# Refining a minibinder against a MarR family regulator

The target is a MarR family DNA-binding transcriptional regulator from Eubacteriales.

Target sequence: MKQFLIKQIFATVFSLNNKIQEESNKLSGKITLRQFMLMLAVEHIPSGERSYNMLAKKLGTTKQNAKQLVESLQRKQYVCIEPHATDKRAVNISLTPAGLQAALEFAEASDGFLNRAAEKFTTEELEQLWALLKRFYAFDGIEMDGFDNHEEETE

Starting binder: MSDEDEEELEEVLELAEEGAAKSPEVIRKMVRILLRQGNWRNPSPIARKALRYIHRYLRRIFRS

Computed backbone of the complex, before any changes:
Amino acid sequence: MKQFLIKQIFATVFSLNNKIQEESNKLSGKITLRQFMLMLAVEHIPSGERSYNMLAKKLGTTKQNAKQLVESLQRKQYVCIEPHATDKRAVNISLTPAGLQAALEFAEASDGFLNRAAEKFTTEELEQLWALLKRFYAFDGIEMDGFDNHEEETE
Amino acid sequence: MSDEDEEELEEVLELAEEGAAKSPEVIRKMVRILLRQGNWRNPSPIARKALRYIHRYLRRIFRS
């Protein structure tokens, strides 16, 4: 039973990820879900601490994939990169006003989809689902960073 | 930034300070004004304040 369930969950996560990406990529003609999530990752990492490794860890992906996402957004002028004087691994990446606009539009377009998905669950079911998914993510001992960081004031 | 843009941005920032900073419409308006600027890399003090509201809004979209 336990081996059957974990194999079903494994397959379900794969299919669910594909379905979410397909639905989300219909929301905007400007950016994909992966590009939006990269931009969100940038916002959730303090500006002096950004690196391709930190972005990759935030997204649960590889450094190479994070770099490719950054480069695609840079070509669209949605992000800019400044040289970092002292740390060669640091990436001084920020969202441009055009990038901020694209991210805001994507987030607004996704609200309908997210609300429809949420209607299938109680709050308690969502809390439990999130906790269980985080436990699954950590199967190798590496905890999910998440997108629930505390708010920091900027100047 | 033109005087007209600065006045418009000041008006939107007053709305944000009165508690409308969580409104997507207020945030979108800030971004539209900033897009009209050619040099966002060295923003004026008022543009910097608007950017702080916009970044805070984006960081919080998954928290609220």
């Amino acid at each position: 039973m336990k081996q059957f369930l974990i194999k079903q969950i494994f397959a379900t996560v794969f299919s669910l990820n594909n379905k979410i990406q397909e639905e989300s990529n219909k929301l905007s003609g400007k950016i994909t879900l992966r590009q939006f999530m990269l931009m969100l990752a940038v916002e959730h990492i303090p500006s002096g601490e950004r690196s391709y490794n930190m972005l990759a860890k935030k997204l649960g992906t590889t450094k190479q994939n994070a770099k490719q996402l950054v480069e695609s957004l840079q070509r669209k002028q949605y992000v800019c990169i400044e040289p970092h004087a002292t740390d060669k691994r640091a990436v001084n990446i920020s969202l441009t006003p055009a990038g901020l606009q694209a991210a805001l539009e994507f987030a607004e377009a996704s609200d309908g989809f997210l609300n429809r998905a949420a209607e299938k669950f109680t709050t308690e079911e969502l809390e439990q689902l999130w906790a269980l998914l985080k436990r699954f993510y950590a199967f190798d001992g590496i905890e999910m960073d998440g997108f629930d960081n505390h708010e920091e004031e900027t100047e | 930034m033109s005087d007209e843009d600065e006045e418009e941005l000041e008006e939107v920032l007053e709305l944000a300070e009165e508690g409308a900073a969580k409104s997507p419409e207020v945030i979108r308006k800030m971004v539209r004004i900033l897009l009209r600027q050619g040099n966002w890399r060295n923003p004026s003090p008022i543009a910097r304040k608007a950017l702080r509201y916009i970044h805070r809004y984006l960081r919080r979209i998954f928290r609220s």

All structures and outcomes here are computed rather than measured.

## Round 1: arginine 56 to lysine, leucine 58 to glycine

In the binder's third helix, Arg56 forms a salt bridge with target Glu151, while Leu58 rests against target Glu43 and Leu104. All told, the variant is predicted to bind far more weakly, and the starting design remains the running best.

No reliable pose emerges. Glycine removes a hydrophobic side chain and tends to destabilize helices, making it the likelier cause, though neither swap is tested alone.

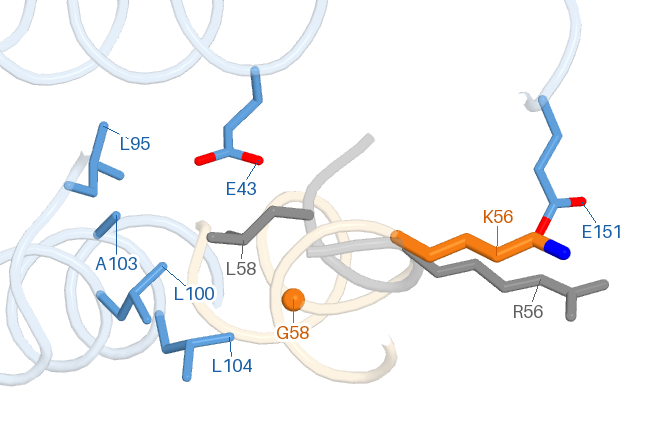
Glycine 58 and lysine 56, laid onto the earlier pose near target Glu43, Leu104 and Glu151, with old side chains gray, new ones orange and target residues blue. The close-ups each come from a single predicted structure, whose polar contacts are dashed; a bond that most other predictions lack is treated as absent in the text.

## Round 2: valine 31 to leucine

Val31, in the binder's second helix, touches target Gln101. Where this swap is made, predicted affinity is roughly preserved, and valine stays.

Leucine also reaches target Pro97 and Leu100, but binder Ile27 loses target Leu104. The gain and loss may cancel.

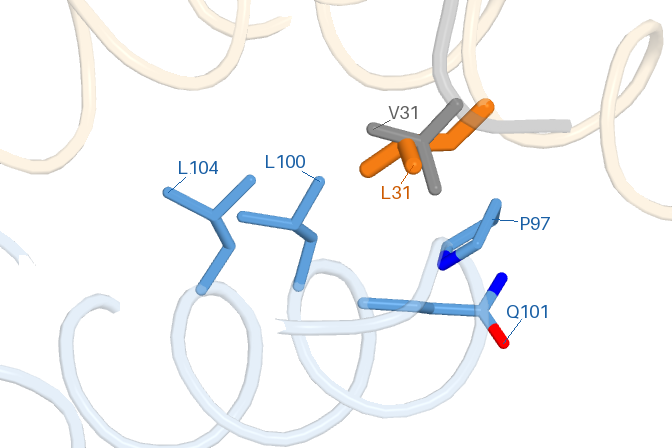
Valine 31 to leucine, with target Pro97, Leu100, Gln101 and Leu104.

## Round 3: phenylalanine 62 to leucine

Near the end of the third helix, binder Phe62 meets target Met37, Leu40 and Phe147. The binder bearing leucine is predicted to engage the target about as tightly as the running best, which stands.

Leucine gives up Met37 but keeps the other two, and binder Ile61 gains target Ala107. This greasy patch apparently does not require a ring.

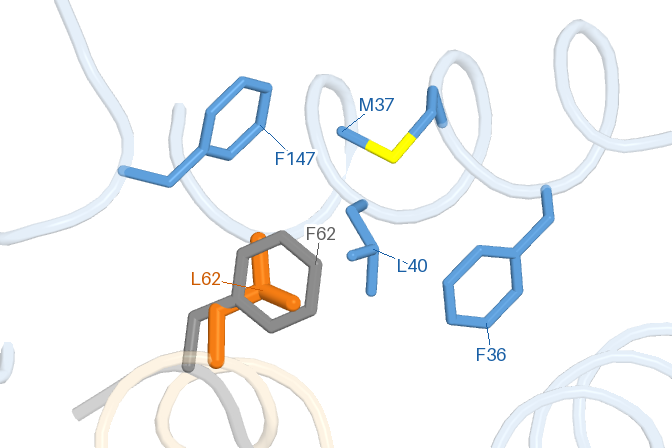
Phenylalanine 62 to leucine, with target Phe36, Met37, Leu40 and Phe147.

## Round 4: isoleucine 54 to valine, histidine 55 to arginine

Both third-helix residues touch target Leu100, and His55 also hydrogen-bonds to target Glu43. The change helps predicted binding, and both swaps enter the running best.

Both new residues retain Leu100. Arg55 forms a salt bridge with Glu43 and a hydrogen bond to the backbone of target Leu95, while binder Leu58 gains target Leu40. Arginine's reach and positive charge plausibly explain the improvement, although valine may contribute.

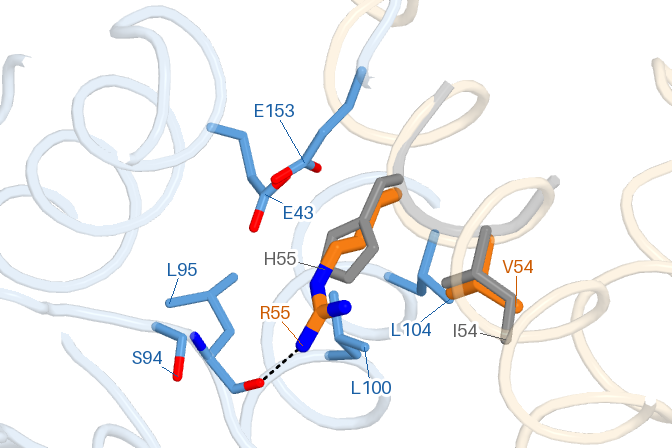
Histidine 55 to arginine and isoleucine 54 to valine, near target Glu43, Leu95 and Leu100.

## Round 5: alanine 20 to glutamate, leucine 35 to methionine

Binder Ala20 lies in a loop without steady target contact, and Leu35, in the second helix, covers target Pro97, Ala98 and Gln101. Following these swaps, the complex shows essentially unchanged predicted binding, so neither is kept.

Glu20 stays clear of the target, and the similarly hydrophobic methionine keeps leucine's partners. A new salt bridge from binder Arg56 to target Glu153 brings no evident benefit.

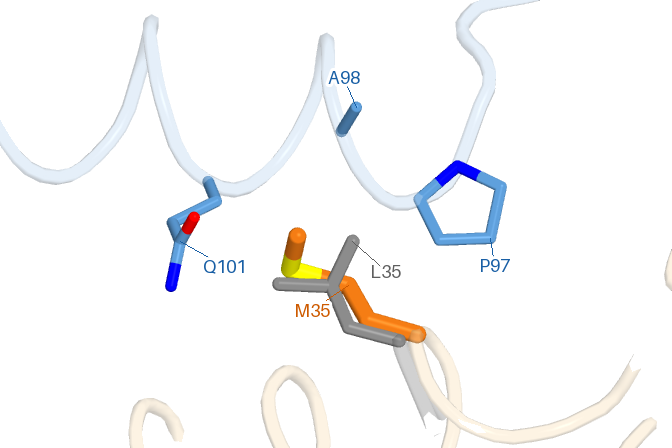
Leucine 35 to methionine, with target Pro97, Ala98 and Gln101.

## Round 6: valine 31 to phenylalanine, leucine 35 to methionine

These binder residues sit a helical turn apart and share target Gln101. All told, the variant is expected to bind far more weakly, and it is discarded.

The model cannot place it reliably. Since Met35 was tolerated in round 5, suspicion falls on Phe31, whose rigid ring may be too bulky here.

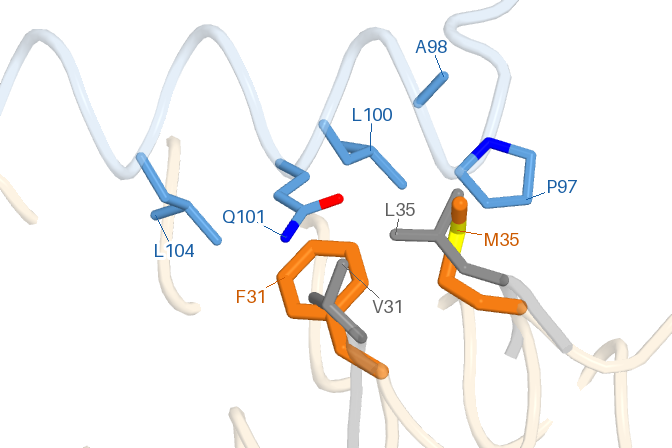
Valine 31 to phenylalanine and leucine 35 to methionine, near target Pro97, Leu100 and Gln101.

## Round 7: valine 31 to leucine, phenylalanine 62 to methionine

Binder Val31 touches target Gln101, and Phe62 now meets target Phe36, Met37, Leu40 and Phe147. Where both swaps are made, computed affinity holds about level, and the running best stands.

Leu31 repeats its trade from round 2. Met62 keeps Leu40 and Phe147, as leucine did, suggesting that these are the position's main partners.

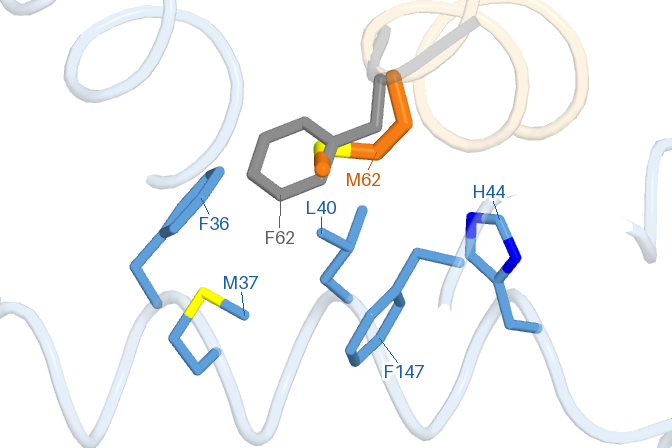
Phenylalanine 62 to methionine, near target Phe36, Met37, Leu40 and Phe147.

## Round 8: valine 31 to histidine, leucine 58 to phenylalanine

Binder Val31 lies against target Gln101, and Leu58 against target Leu40, Glu43 and Ala103. The binder bearing both swaps is predicted to engage the target less tightly than the running best, and is set aside.

Phe58 extends to target Phe36, Met39, Leu95, Leu100 and Leu104, and His31 hydrogen-bonds to the backbone of target Pro97. However, binder Ile27, Arg28 and Leu35 lose target Leu104, Glu108 and Ala98, respectively. A ring at 31 may displace the second helix, consistent with round 6.

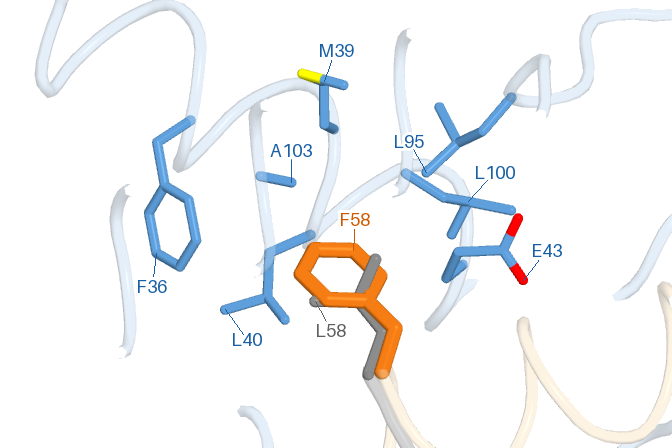
Leucine 58 to phenylalanine, among target Phe36, Met39, Leu40, Leu95 and Leu100.

## Round 9: arginine 55 to asparagine, leucine 58 to arginine

Binder Arg55 holds target Glu43, Leu95 and Leu100, beside Leu58 in its largely hydrophobic pocket. The change badly hurts predicted binding and is dropped.

The binder adopts a different pose, with Asn55 out of contact and Arg58 paired with target Glu108. Asparagine is probably too short to replace arginine, and the pocket probably disfavors a charge.

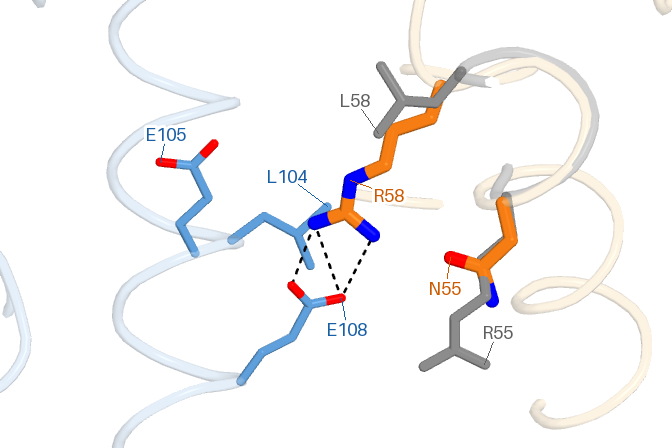
Leucine 58 to arginine and arginine 55 to asparagine, with the old binder laid onto the new pose near target Leu104, Glu105 and Glu108.

## Round 10: arginine 60 to asparagine

In the running best, third-helix Arg60 has no steady target contact. Following the swap, the complex shows improved predicted binding, and Asn60 is carried forward.

Asparagine only grazes target Glu151, while binder Ile27 and Leu58 lose target Leu104 and Leu40, respectively. The contacts do not explain the gain.

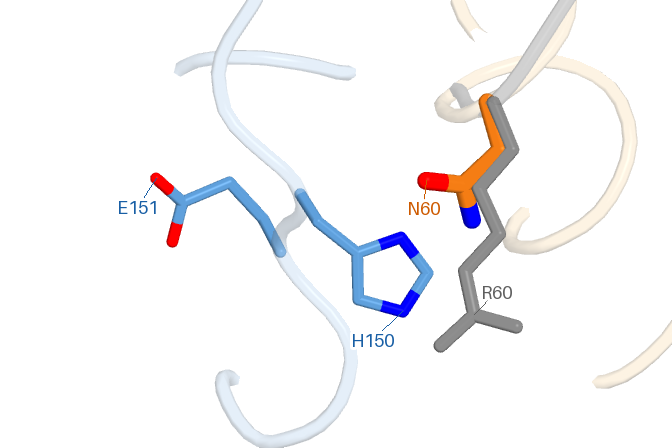
Arginine 60 to asparagine, with target His150 and Glu151.

## Round 11: serine 2 to lysine, leucine 35 to valine, leucine 58 to phenylalanine

Binder Ser2, in the first helix, has no steady contact. Leu35 touches target Pro97, Ala98 and Gln101, and Leu58 touches target Glu43, Ala103 and Leu104. All told, this variant is predicted to bind more strongly, and it becomes the running best.

Lys2 remains free, Val35 gives up Ala98, and Phe58 fills the pocket as in round 8. Binder Val31 gains target Leu100, and Arg59 gains a salt bridge with Glu43. Fuller packing may help, but no single swap can take the credit.

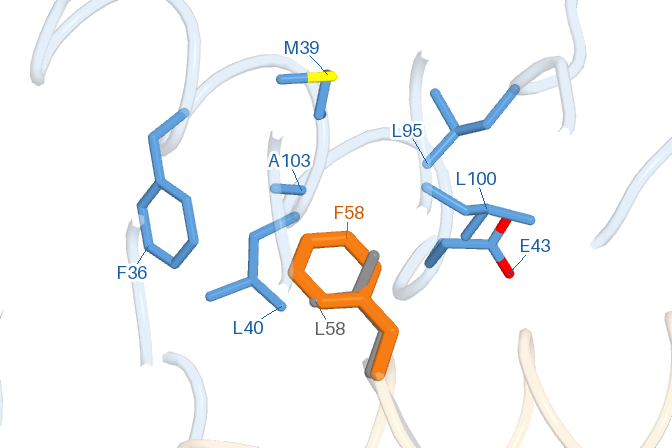
Leucine 58 to phenylalanine, with target Phe36, Met39, Leu40, Glu43, Leu95, Leu100 and Ala103.

## Round 12: leucine 51 to proline, phenylalanine 62 to tryptophan, arginine 63 to glutamate

Along the third helix, Leu51 brushes target Pro97 and Leu100, Phe62 occupies its hydrophobic patch, and Arg63 skims target Asn149 and His150. Where these swaps are made, predicted affinity falls steeply, and none is kept.

Pro51 loses contact, Trp62 loses target Phe147, and binder Arg55 loses its salt bridge. Glu63 hydrogen-bonds to His150 but sits beside target Asp148. Helix distortion, excess bulk and charge repulsion could each contribute.

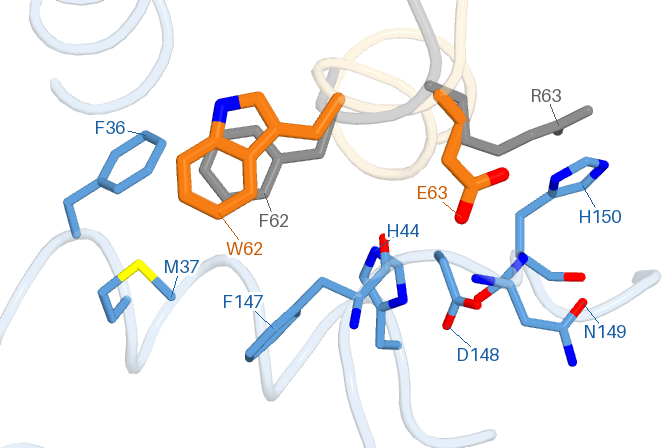
Phenylalanine 62 to tryptophan and arginine 63 to glutamate, near target Met37, Phe147, Asp148 and His150.

## Round 13: arginine 63 to phenylalanine

Binder Arg63 only lightly contacts target Asn149 and His150. The binder bearing phenylalanine is expected to engage the target about as tightly as the running best, so arginine stays.

The ring lies along target Asp148, Asn149 and His150. Binder Arg59 shifts its salt bridge from target Glu43 to Glu151, and Phe62 loses target Phe36 and Met37. Gains on the target's tail seem offset by losses on its helix.

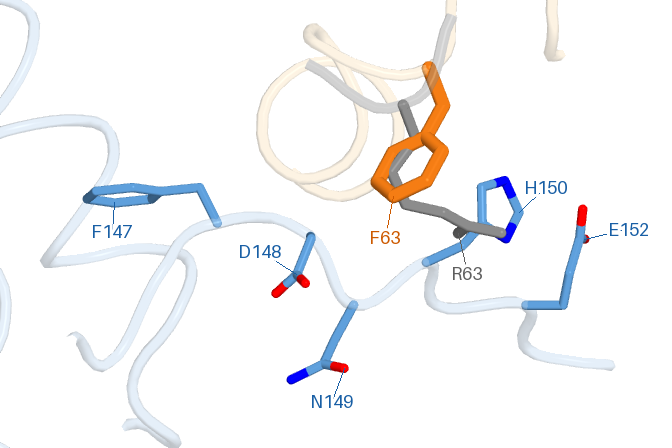
Arginine 63 to phenylalanine, near target Asp148, Asn149 and His150.

## Round 14: arginine 28 to glutamine, phenylalanine 58 to leucine, serine 64 to glutamine

Second-helix Arg28 pairs with target Glu108, Phe58 fills the pocket, and terminal Ser64 has no steady contact. The change is roughly neutral for predicted binding and is not adopted.

Gln28 hydrogen-bonds to Glu108, Gln64 stays free, and Leu58 keeps target Leu40, Glu43, Ala103 and Leu104. Leucine appears adequate here, which cautions against crediting round 11 to the ring alone.

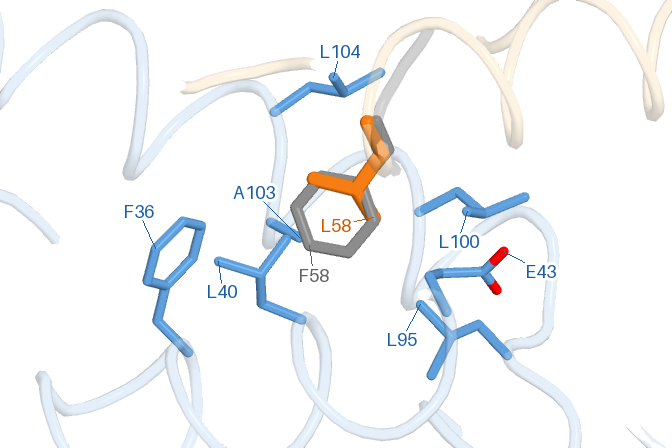
Phenylalanine 58 to leucine, near target Leu40, Glu43, Ala103 and Leu104.

## Round 15: arginine 28 to phenylalanine, arginine 32 to alanine

Binder Arg28 forms its salt bridge with target Glu108, and nearby Arg32 grazes target Gln101. Following these swaps, the complex shows little change in predicted binding, and the running best stands.

Phe28 lies against target Leu104, Glu105 and Glu108, while Ala32 still grazes Gln101. As in round 14, the salt bridge looks replaceable.

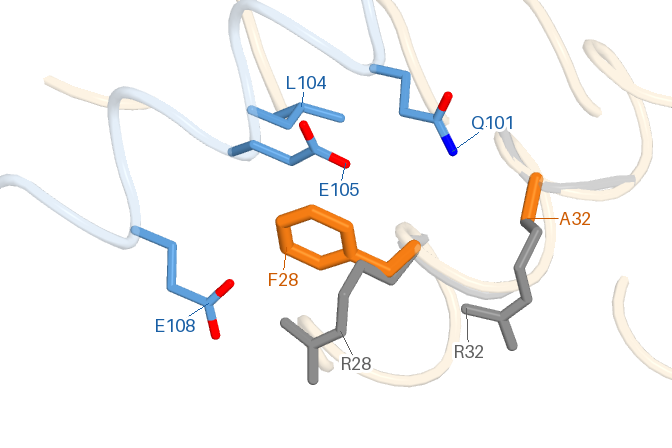
Arginine 28 to phenylalanine and arginine 32 to alanine, with target Gln101, Leu104, Glu105 and Glu108.

## Round 16: arginine 28 to methionine, valine 35 to tyrosine, arginine 59 to threonine

Binder Arg28 pairs with target Glu108, Val35 touches target Pro97 and Gln101, and third-helix Arg59 engages target Glu43, His44 and Glu153. All told, the variant is predicted to bind far more weakly, and it is discarded.

Met28 touches only target Leu104, and Tyr35 only target Ala98. Thr59 keeps a backbone hydrogen bond to His44 but cannot form the Glu43 salt bridge. Since position 28 has been tolerant, the bulky tyrosine or the lost charge at 59 seems more likely responsible.

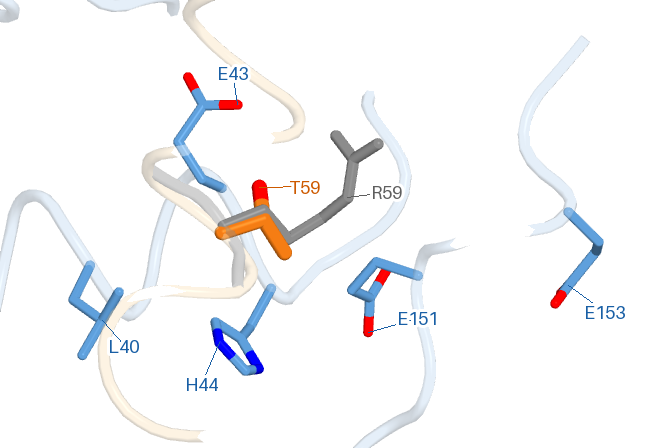
Arginine 59 to threonine, near target Glu43, His44 and Glu153.

## Round 17: leucine 51 to alanine, arginine 55 to glutamine, arginine 59 to tyrosine

Binder Leu51 brushes target Pro97 and Leu100, while Arg55 and Arg59 both form salt bridges with target Glu43. Where these swaps are made, predicted affinity drops, and the running best stands.

Ala51 loses contact. Gln55 and Tyr59 still touch Glu43, and tyrosine reaches target His150 and Glu151, but both salt bridges and the hydrogen bond to target Leu95 disappear. Leaving Glu43 without a positive partner is a plausible cause.

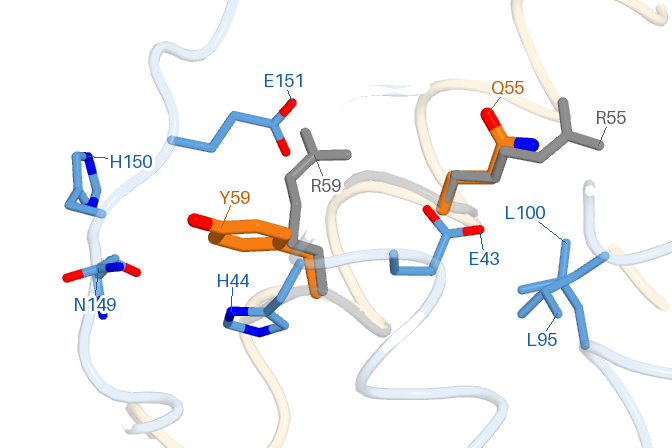
Arginine 59 to tyrosine and arginine 55 to glutamine, near target Glu43, His44, Leu95 and His150.

## The final design

The overall best comes from round 11 and carries Lys2, Val35, Val54, Arg55, Phe58 and Asn60. Its interface is modelled with confidence, and it is predicted to bind far better than the starting design.

Final binder: MKDEDEEELEEVLELAEEGAAKSPEVIRKMVRILVRQGNWRNPSPIARKALRYVRRYFRNIFRS

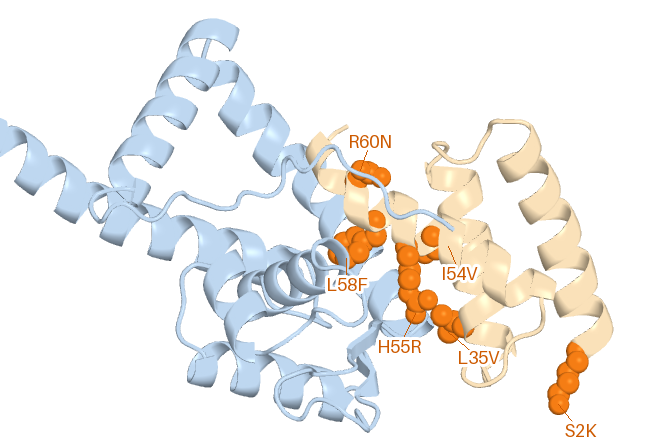
The final complex, with the target pale blue, the binder pale orange and the side chains that differ from the start as orange spheres.

## What this target wants

The predictions favor a hydrophobic core on the binder's third helix. Phenylalanine or leucine at 58 suits the pocket around target Leu40, Ala103 and Leu104, and phenylalanine, leucine or methionine at 62 covers target Leu40 and Phe147. Beside this core they favor positive charge at target Glu43, particularly from binder Arg55, which also reaches the backbone of target Leu95, with support from Arg59.

On the second helix, they favor modest, nonaromatic hydrophobic side chains at 31 and 35, facing target Pro97 and Gln101. Binder Trp40, Val54 and Tyr57 also contact the target, though their individual importance is untested. Position 28 is permissive, and Asn60 is preferred to arginine for unclear reasons.

Rings at 31 or 35, glycine or arginine at 58, proline at 51, tryptophan at 62, glutamate at 63 and removal of the arginines at 55 or 59 all appear only in variants with weaker predicted binding. Each came with other swaps, so these are cautions rather than isolated effects.